# Fitting a minibinder to an ABM domain-containing protein

The binder covers a surface where helices meet strands and a proline-rich loop, with hydrophobic side chains in the middle and polar ones around the rim. The target is an ABM domain-containing protein from Ktedonobacterales, and the binder has 88 residues. All structures and outcomes here are computed predictions, so real binding may differ.

Target: MNITKVQYTVRAEYAAQNKANIDRVVSELRALQRTDLQYSVFVQDDGKTFIHLPRFASKEAEEVFSSLESFKTFVSELQASQPEVPPQAVHLSIVASTNDMLS

Starting binder: SKKLFKRVRQLKEEMEKTGSPVYTRFSLLEVQWYLRRIERKLHDFEHGHHHDHDHDHEHFTEEELIELKPMHEELVKEMEEKIKKLMQ

Structure prediction before any mutation:
Amino acid sequence: MNITKVQYTVRAEYAAQNKANIDRVVSELRALQRTDLQYSVFVQDDGKTFIHLPRFASKEAEEVFSSLESFKTFVSELQASQPEVPPQAVHLSIVASTNDMLS
Amino acid sequence: SKKLFKRVRQLKEEMEKTGSPVYTRFSLLEVQWYLRRIERKLHDFEHGHHHDHDHDHEHFTEEELIELKPMHEELVKEMEEKIKKLMQ
Repeated sequence: MNITKVQYTVRAEYAAQNKANIDRVVSELRALQRTDLQYSVFVQDDGKTFIHLPRFASKEAEEVFSSLESFKTFVSELQASQPEVPPQAVHLSIVASTNDMLS
Repeated sequence: SKKLFKRVRQLKEEMEKTGSPVYTRFSLLEVQWYLRRIERKLHDFEHGHHHDHDHDHEHFTEEELIELKPMHEELVKEMEEKIKKLMQ
């Protein structure tokens, strides 16, 4: 099982909008009531460096997520905001977890 | 100098290898960010403008910019189709 960690730094004036857009993505995901994906987003103490940890049990779950209109809007607006540090994605392998999500 | 192009090609290869839509979507944002910055520097070079803000830590020599222009044009063309499909 692989996780993609994404980290980026937005301009300070865009941070509130970025949070609002992420909230919309999370709300849309929750309405789907799926058990085959997990999505957590964190902000560092600077208030503007974001870390996304999407986790999918299948390629189909990932396609569902990537097709969300809220996610497409989030991506488009993030691009237009001209982040201070661009998104950088890293592949991670799970060493261990207390949850058997995505079984 | 050319490290940004090496990063862009590296990301292109990884996107193709993994086939992950989420990895690809975010990695294309990284690619677009680099290409936009190169394009701005080429534009400033061609028009004699040097209006970089304090936050721009990457500087290209004149010789580097002349070499980068055709590479940038090629990479933009290669990536436009992929970006367009994913941003729909």

Most starting contacts come from the binder's second helix. Each variant is made from, and compared with, the parent sequence, meaning the best design so far.

## L29A/Y34T/Q88A

Binder L29 packs against target V75, L78, Q79 and P87. Binder Y34 grazes target P86 and Q88, while the binder's own Q88 brushes target K72. Predicted affinity falls sharply, and the model cannot place the binder reliably. Losing leucine's bulk is a plausible cause, though the swaps cannot be separated.

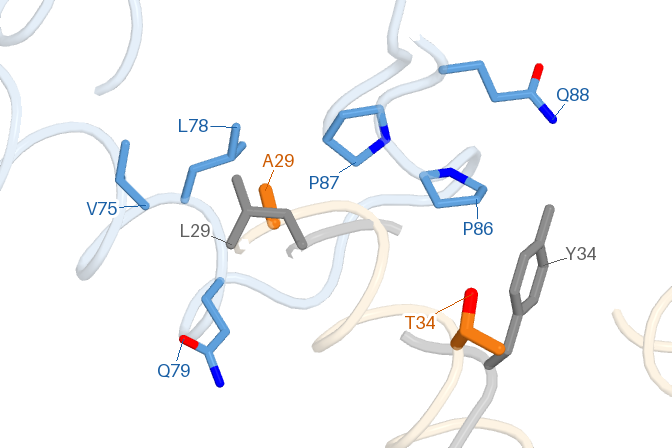
L29A/Y34T on the parent's pose near target V75, L78 and P86, with old side chains gray, new ones orange and target residues blue. Throughout, dashed lines are the polar contacts of just the one model drawn; only those that persist from model to model count as bonds in the text.

## L29G/W33F

Alongside the L29 swap, this changes binder W33, which rests on target P86 and hydrogen-bonds to the P83 backbone. The pair is predicted to impair binding. The binder shifts, with G29 just reaching target P86 and F33 making no lasting contact. Glycine has no side chain to pack, and phenylalanine lacks tryptophan's hydrogen-bond donor, so either could contribute.

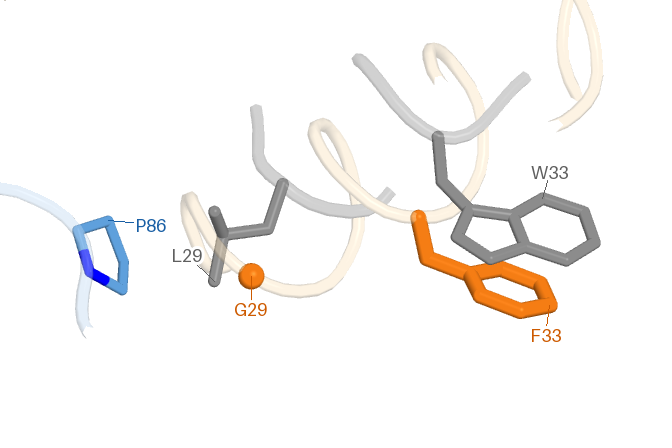
L29G/W33F near target P86, with the parent laid onto the new pose.

## Y34I

Binder Y34 only skims target P86 and Q88. With isoleucine there, predicted affinity falls. The pose changes and I34 has no stable target contact, suggesting that tyrosine matters more than its light touch implies.

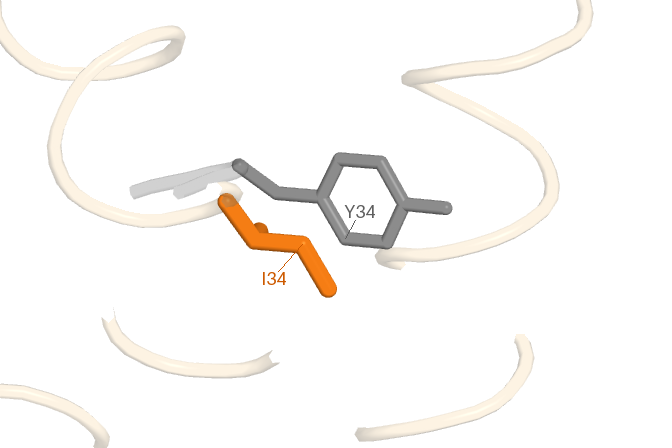
Y34I, with the parent laid onto the new pose.

## L29Y/E30R/Q32R

Binder L29 sits against target V75, L78, Q79 and P87, E30 contacts target P86 and hydrogen-bonds to Q88, and Q32 leans on target Q79. Binding is predicted to suffer. R30 bonds to the target's P86 and P87 backbone, and F26 picks up target V75. However, Y29 keeps only target V75 and Q79, R32 hardly reaches Q79, and W33 loses its hydrogen bond. The losses apparently outweigh the gains.

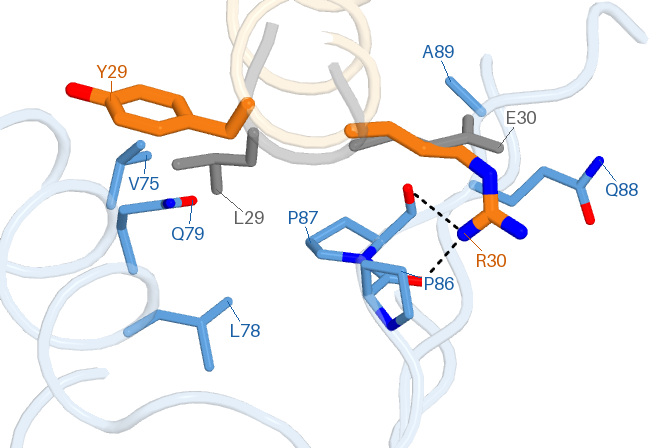
L29Y/E30R near target V75, Q79, P86 and P87.

## P21H/V22L/R25K

Binder P21 lies against target E62, E63 and S66, V22 against F56, E62 and F65, and R25 against F71 and V75. Predicted affinity drops. L22 additionally reaches target P54 and F71, H21 bonds through its backbone to E62, and K25 bonds to the S66 backbone. Meanwhile, binder L29 loses target L78. The larger leucine may nudge the helix, but no swap is isolated.

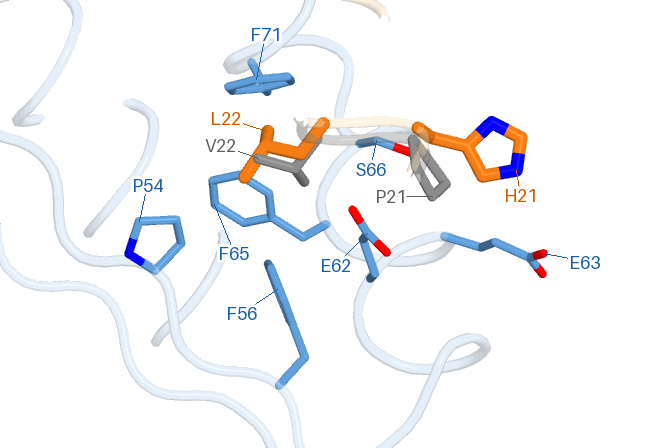
V22L/P21H near target P54, F56, E62 and F65.

## Q88F

Binder Q88, the last residue, brushes target K72. The swap is predicted to impair binding. In a different pose, F88 settles on target F56, E62, F65 and S66, largely the patch that binder V22 occupies in the parent. An exposed aromatic ring may compete for that site.

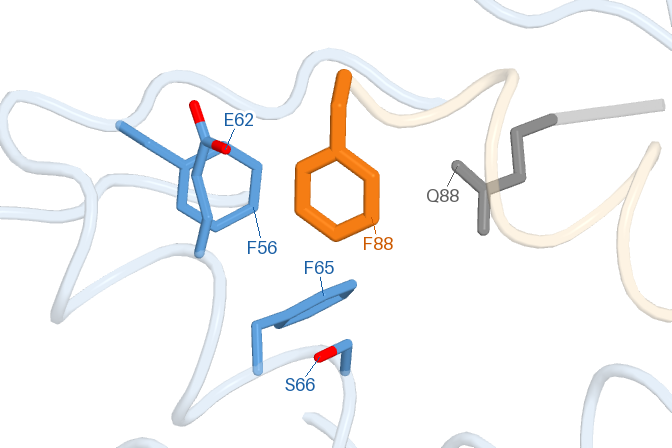
Q88F near target F56, E62, F65 and S66, with the parent laid onto the new pose.

## L29R/Q32R/R36Y

Binder L29, Q32 and R36 all touch target Q79, with R36 bonding to its backbone. Predicted affinity falls steeply, and no dependable pose emerges. Putting a charge against target V75 and L78 is probably costly, though the other swaps may contribute.

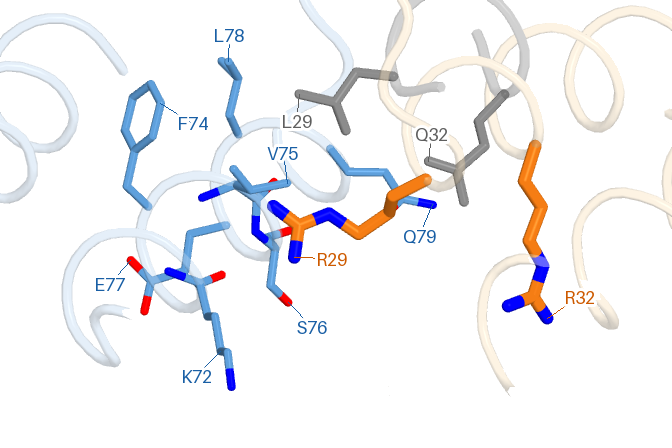
L29R/Q32R on the parent's pose near target V75, L78 and Q79.

## F5L

Binder F5, in the first helix, makes no lasting target contact. Predicted affinity is essentially unchanged, and the parent stays. L5 also remains off the interface, which may explain the tolerance.

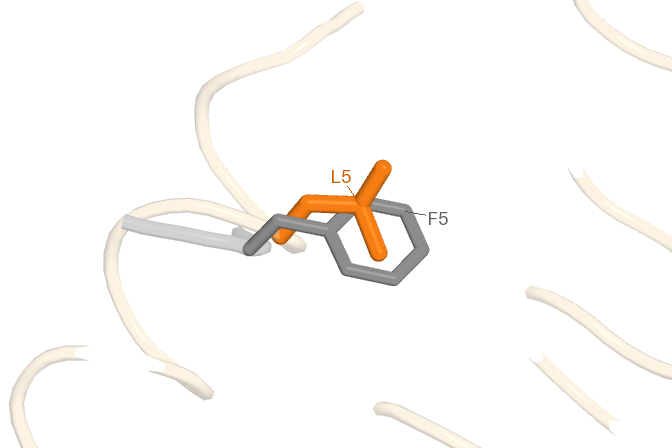
F5L, with no target residue close enough to draw.

## V8F/M15L

Neither V8 nor M15, both in the binder's first helix, touches the target steadily. Predicted affinity rises, and this variant becomes the parent sequence. The new side chains also stay off the target, while binder M87 gains target S66 and G19 loses its backbone bond to K59. Better packing within the binder is possible, but the contacts do not explain the gain.

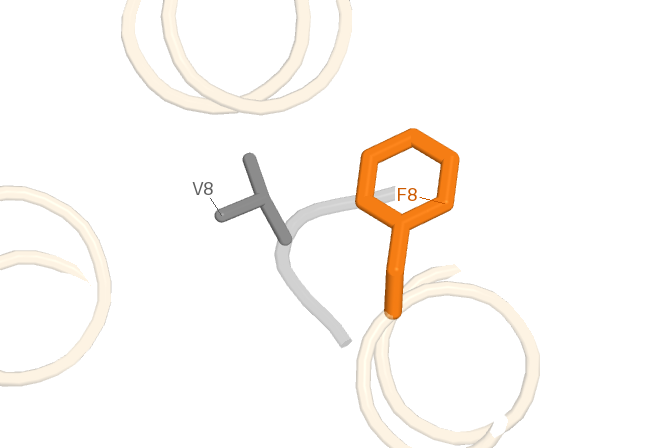
V8F, with no target residue close enough to draw.

## F26N/E30Q

Binder F26 nestles among target V6, F71 and F74, and E30 now rests on target P87. This pair is predicted to impair binding severely, leaving the pose uncertain. A small polar asparagine seems a poor substitute for a ring in that hydrophobic cluster, although E30Q is not tested alone.

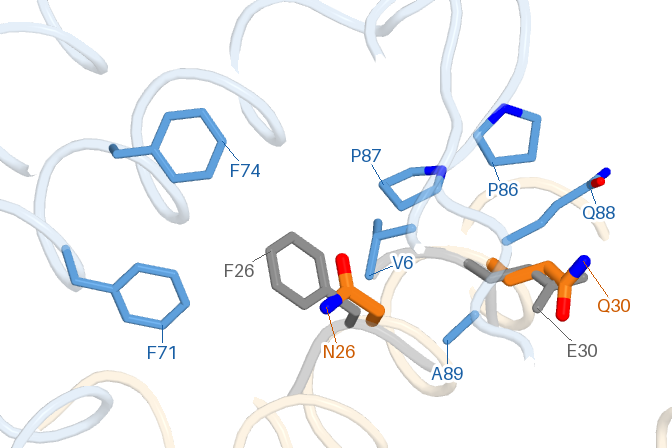
F26N/E30Q near target V6, F71, F74 and P87.

## R7V/R36Y/L86E

Binder R7 packs on target Q88, R36 bonds to the target's Q79 backbone, and L86 grazes target E63. Predicted affinity plunges, with no reliable placement. Losing arginine contacts or bringing a glutamate near target E63 could be responsible. Both variants containing R36Y fare badly, but each carries other swaps.

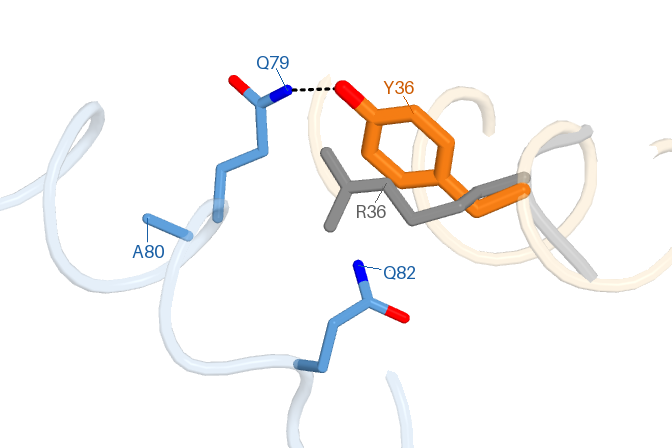
R36Y near target Q79, A80 and Q82.

## F8V/L15Q

Binder F8 and L15 have no steady target contacts. Replacing them causes a large fall in predicted affinity. The pose changes, although V8 and Q15 also stay off the target. Since V8 simply restores the starting residue, polar Q15 is a suspect, perhaps unsettling the binder's fold.

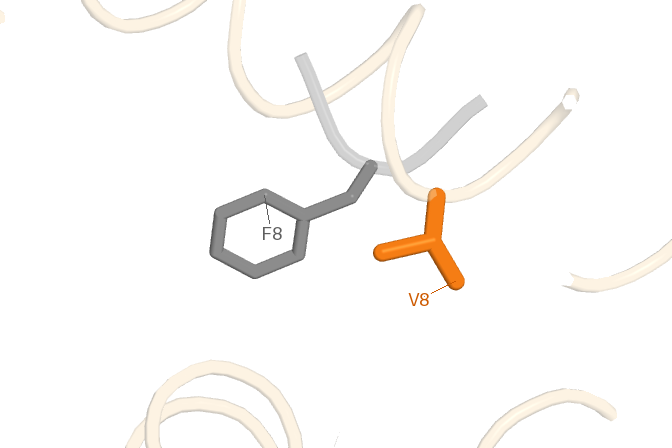
F8V, with the parent laid onto the new pose.

## S27D

Binder S27 only just meets target A89. This single swap is predicted to impair binding heavily, and the model finds no convincing pose. Aspartate is larger and charged, and probably cannot stay hydrated so close to the target's strand.

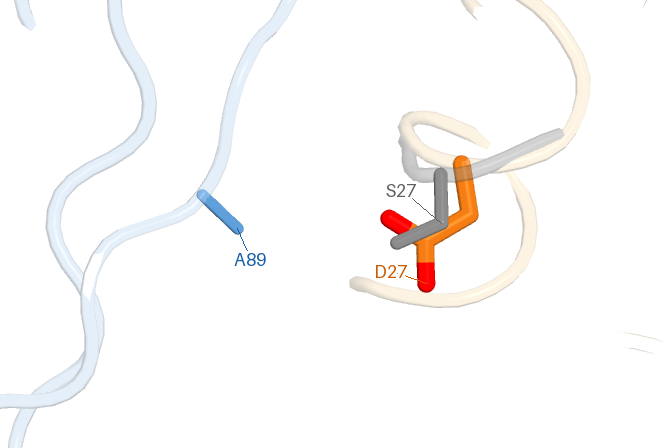
S27D beside target A89.

## R25M

Binder R25 packs against target F71. Methionine is predicted to improve binding and is carried into the parent sequence. M25 keeps the F71 contact, while binder Y34 loses its packing on target P86. A flexible, uncharged chain may suit the aromatic ring better than arginine, though the contacts offer no clear explanation.

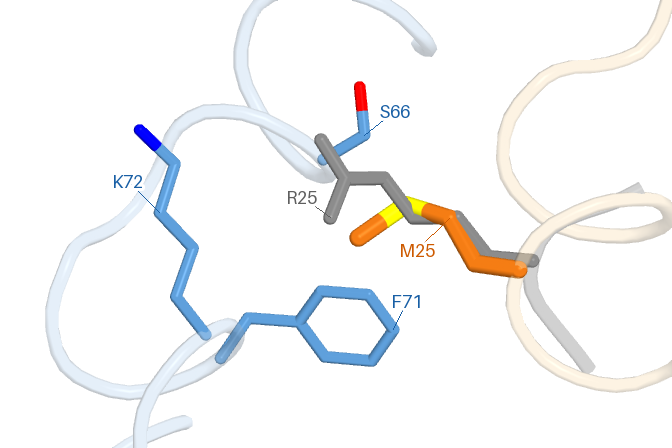
R25M near target S66, F71 and K72.

## V22A/M25F

Binder V22 packs on target F56, E62 and F65, and M25 on target F71. Predicted affinity falls a long way. A22 adds a backbone bond to target S66 but no longer reaches F56, while F25 contacts S66 and F71. Either a gap beside F56 or crowding by the rigid ring could be the cause.

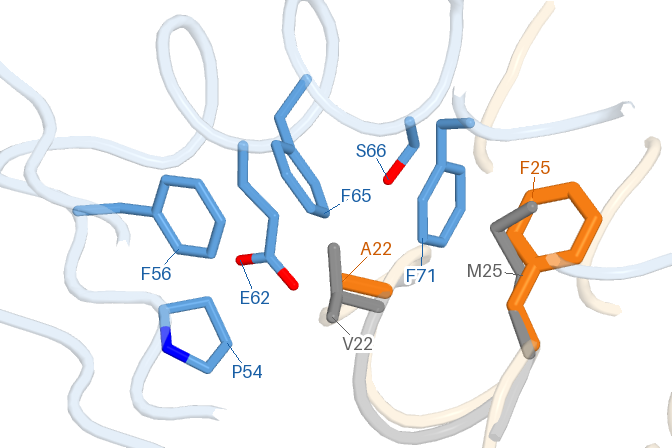
V22A/M25F near target F56, F65, S66 and F71.

## P21L/L29E/Y34K

Binder P21 touches target E62 and S66, L29 touches V75, L78, Q79 and P87, and Y34 skims P86. The combination is predicted to impair binding. L21 adds a backbone bond to target E62, but E29 retains only V75 and P87, and K34 makes no steady contact. A carboxylate on this hydrophobic patch is a likely liability.

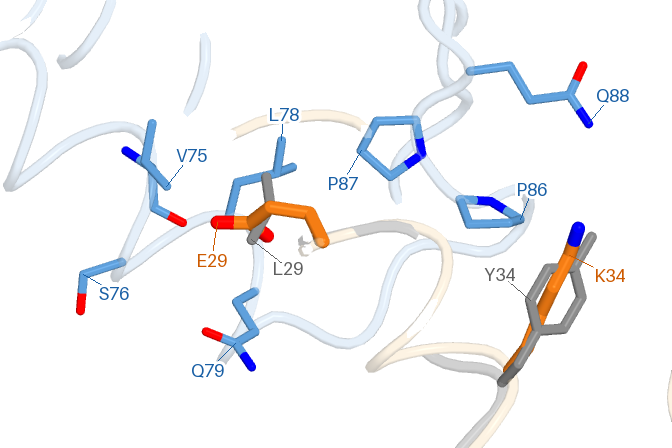
L29E/Y34K near target V75, L78, P86 and P87.

## G19N/P21I/M25K

Binder G19 has no stable target contact, P21 packs on target E62 and S66, and M25 on F71. Predicted affinity rises, so all three swaps are kept. N19 grazes target E62, I21 bonds through its backbone to E62 and packs on E62 and E63, and K25 bonds to the S66 backbone. Binder Y23 gains target T4 and E30 bonds to target Q88, while L29 loses L78.

Unlike proline, isoleucine has a backbone NH to offer a nearby carboxylate. Still, H21, L21 and K25 make the same bonds in variants that fare worse, so these bonds alone do not ensure a gain.

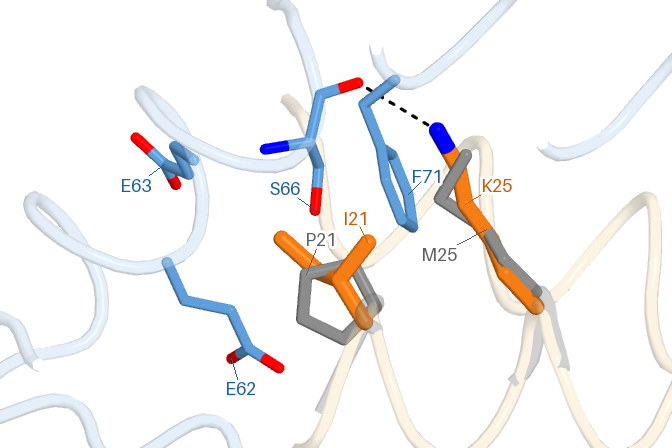
P21I/M25K near target E62, E63, S66 and F71.

## What this target wants from a binder

The best design carries V8F/M15L/G19N/P21I/R25K. It has a confidently modelled interface and is predicted to bind much better than the start.

Final binder: SKKLFKRFRQLKEELEKTNSIVYTKFSLLEVQWYLRRIERKLHDFEHGHHHDHDHDHEHFTEEELIELKPMHEELVKEMEEKIKKLMQ

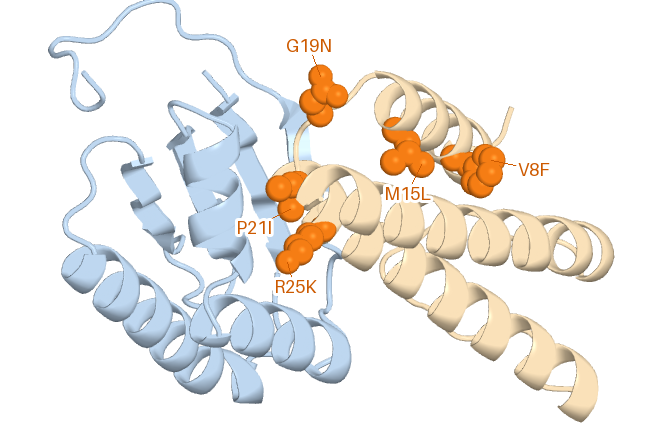
The final complex, with the target pale blue, the binder pale orange and changed side chains as orange spheres.

The predictions favor a helix with a hydrophobic center: binder V22 against target F56 and F65, F26 among V6, F71 and F74, and L29 on V75 and P87. Every variant altering these positions does worse, though always with accompanying swaps. Binder Y23 covers the target's strands, while W33 and Y34 supply aromatic rings beside target P86.

At the rim, the modelled complex uses binder backbone NH groups at 21 and 22 to meet target E62. Binder E14 and T18 hydrogen-bond to target H91, E30 to Q88, and Q32 to Q79. Binder position 25 accepts a long, flexible methionine or lysine. Off the interface, hydrophobic F8 and L15 are favored together.

The predictions argue against aspartate at binder position 27, isoleucine at 34 and phenylalanine at 88. With less certainty, they also discourage small or charged residues at 29 and polar ones at 15 or 26.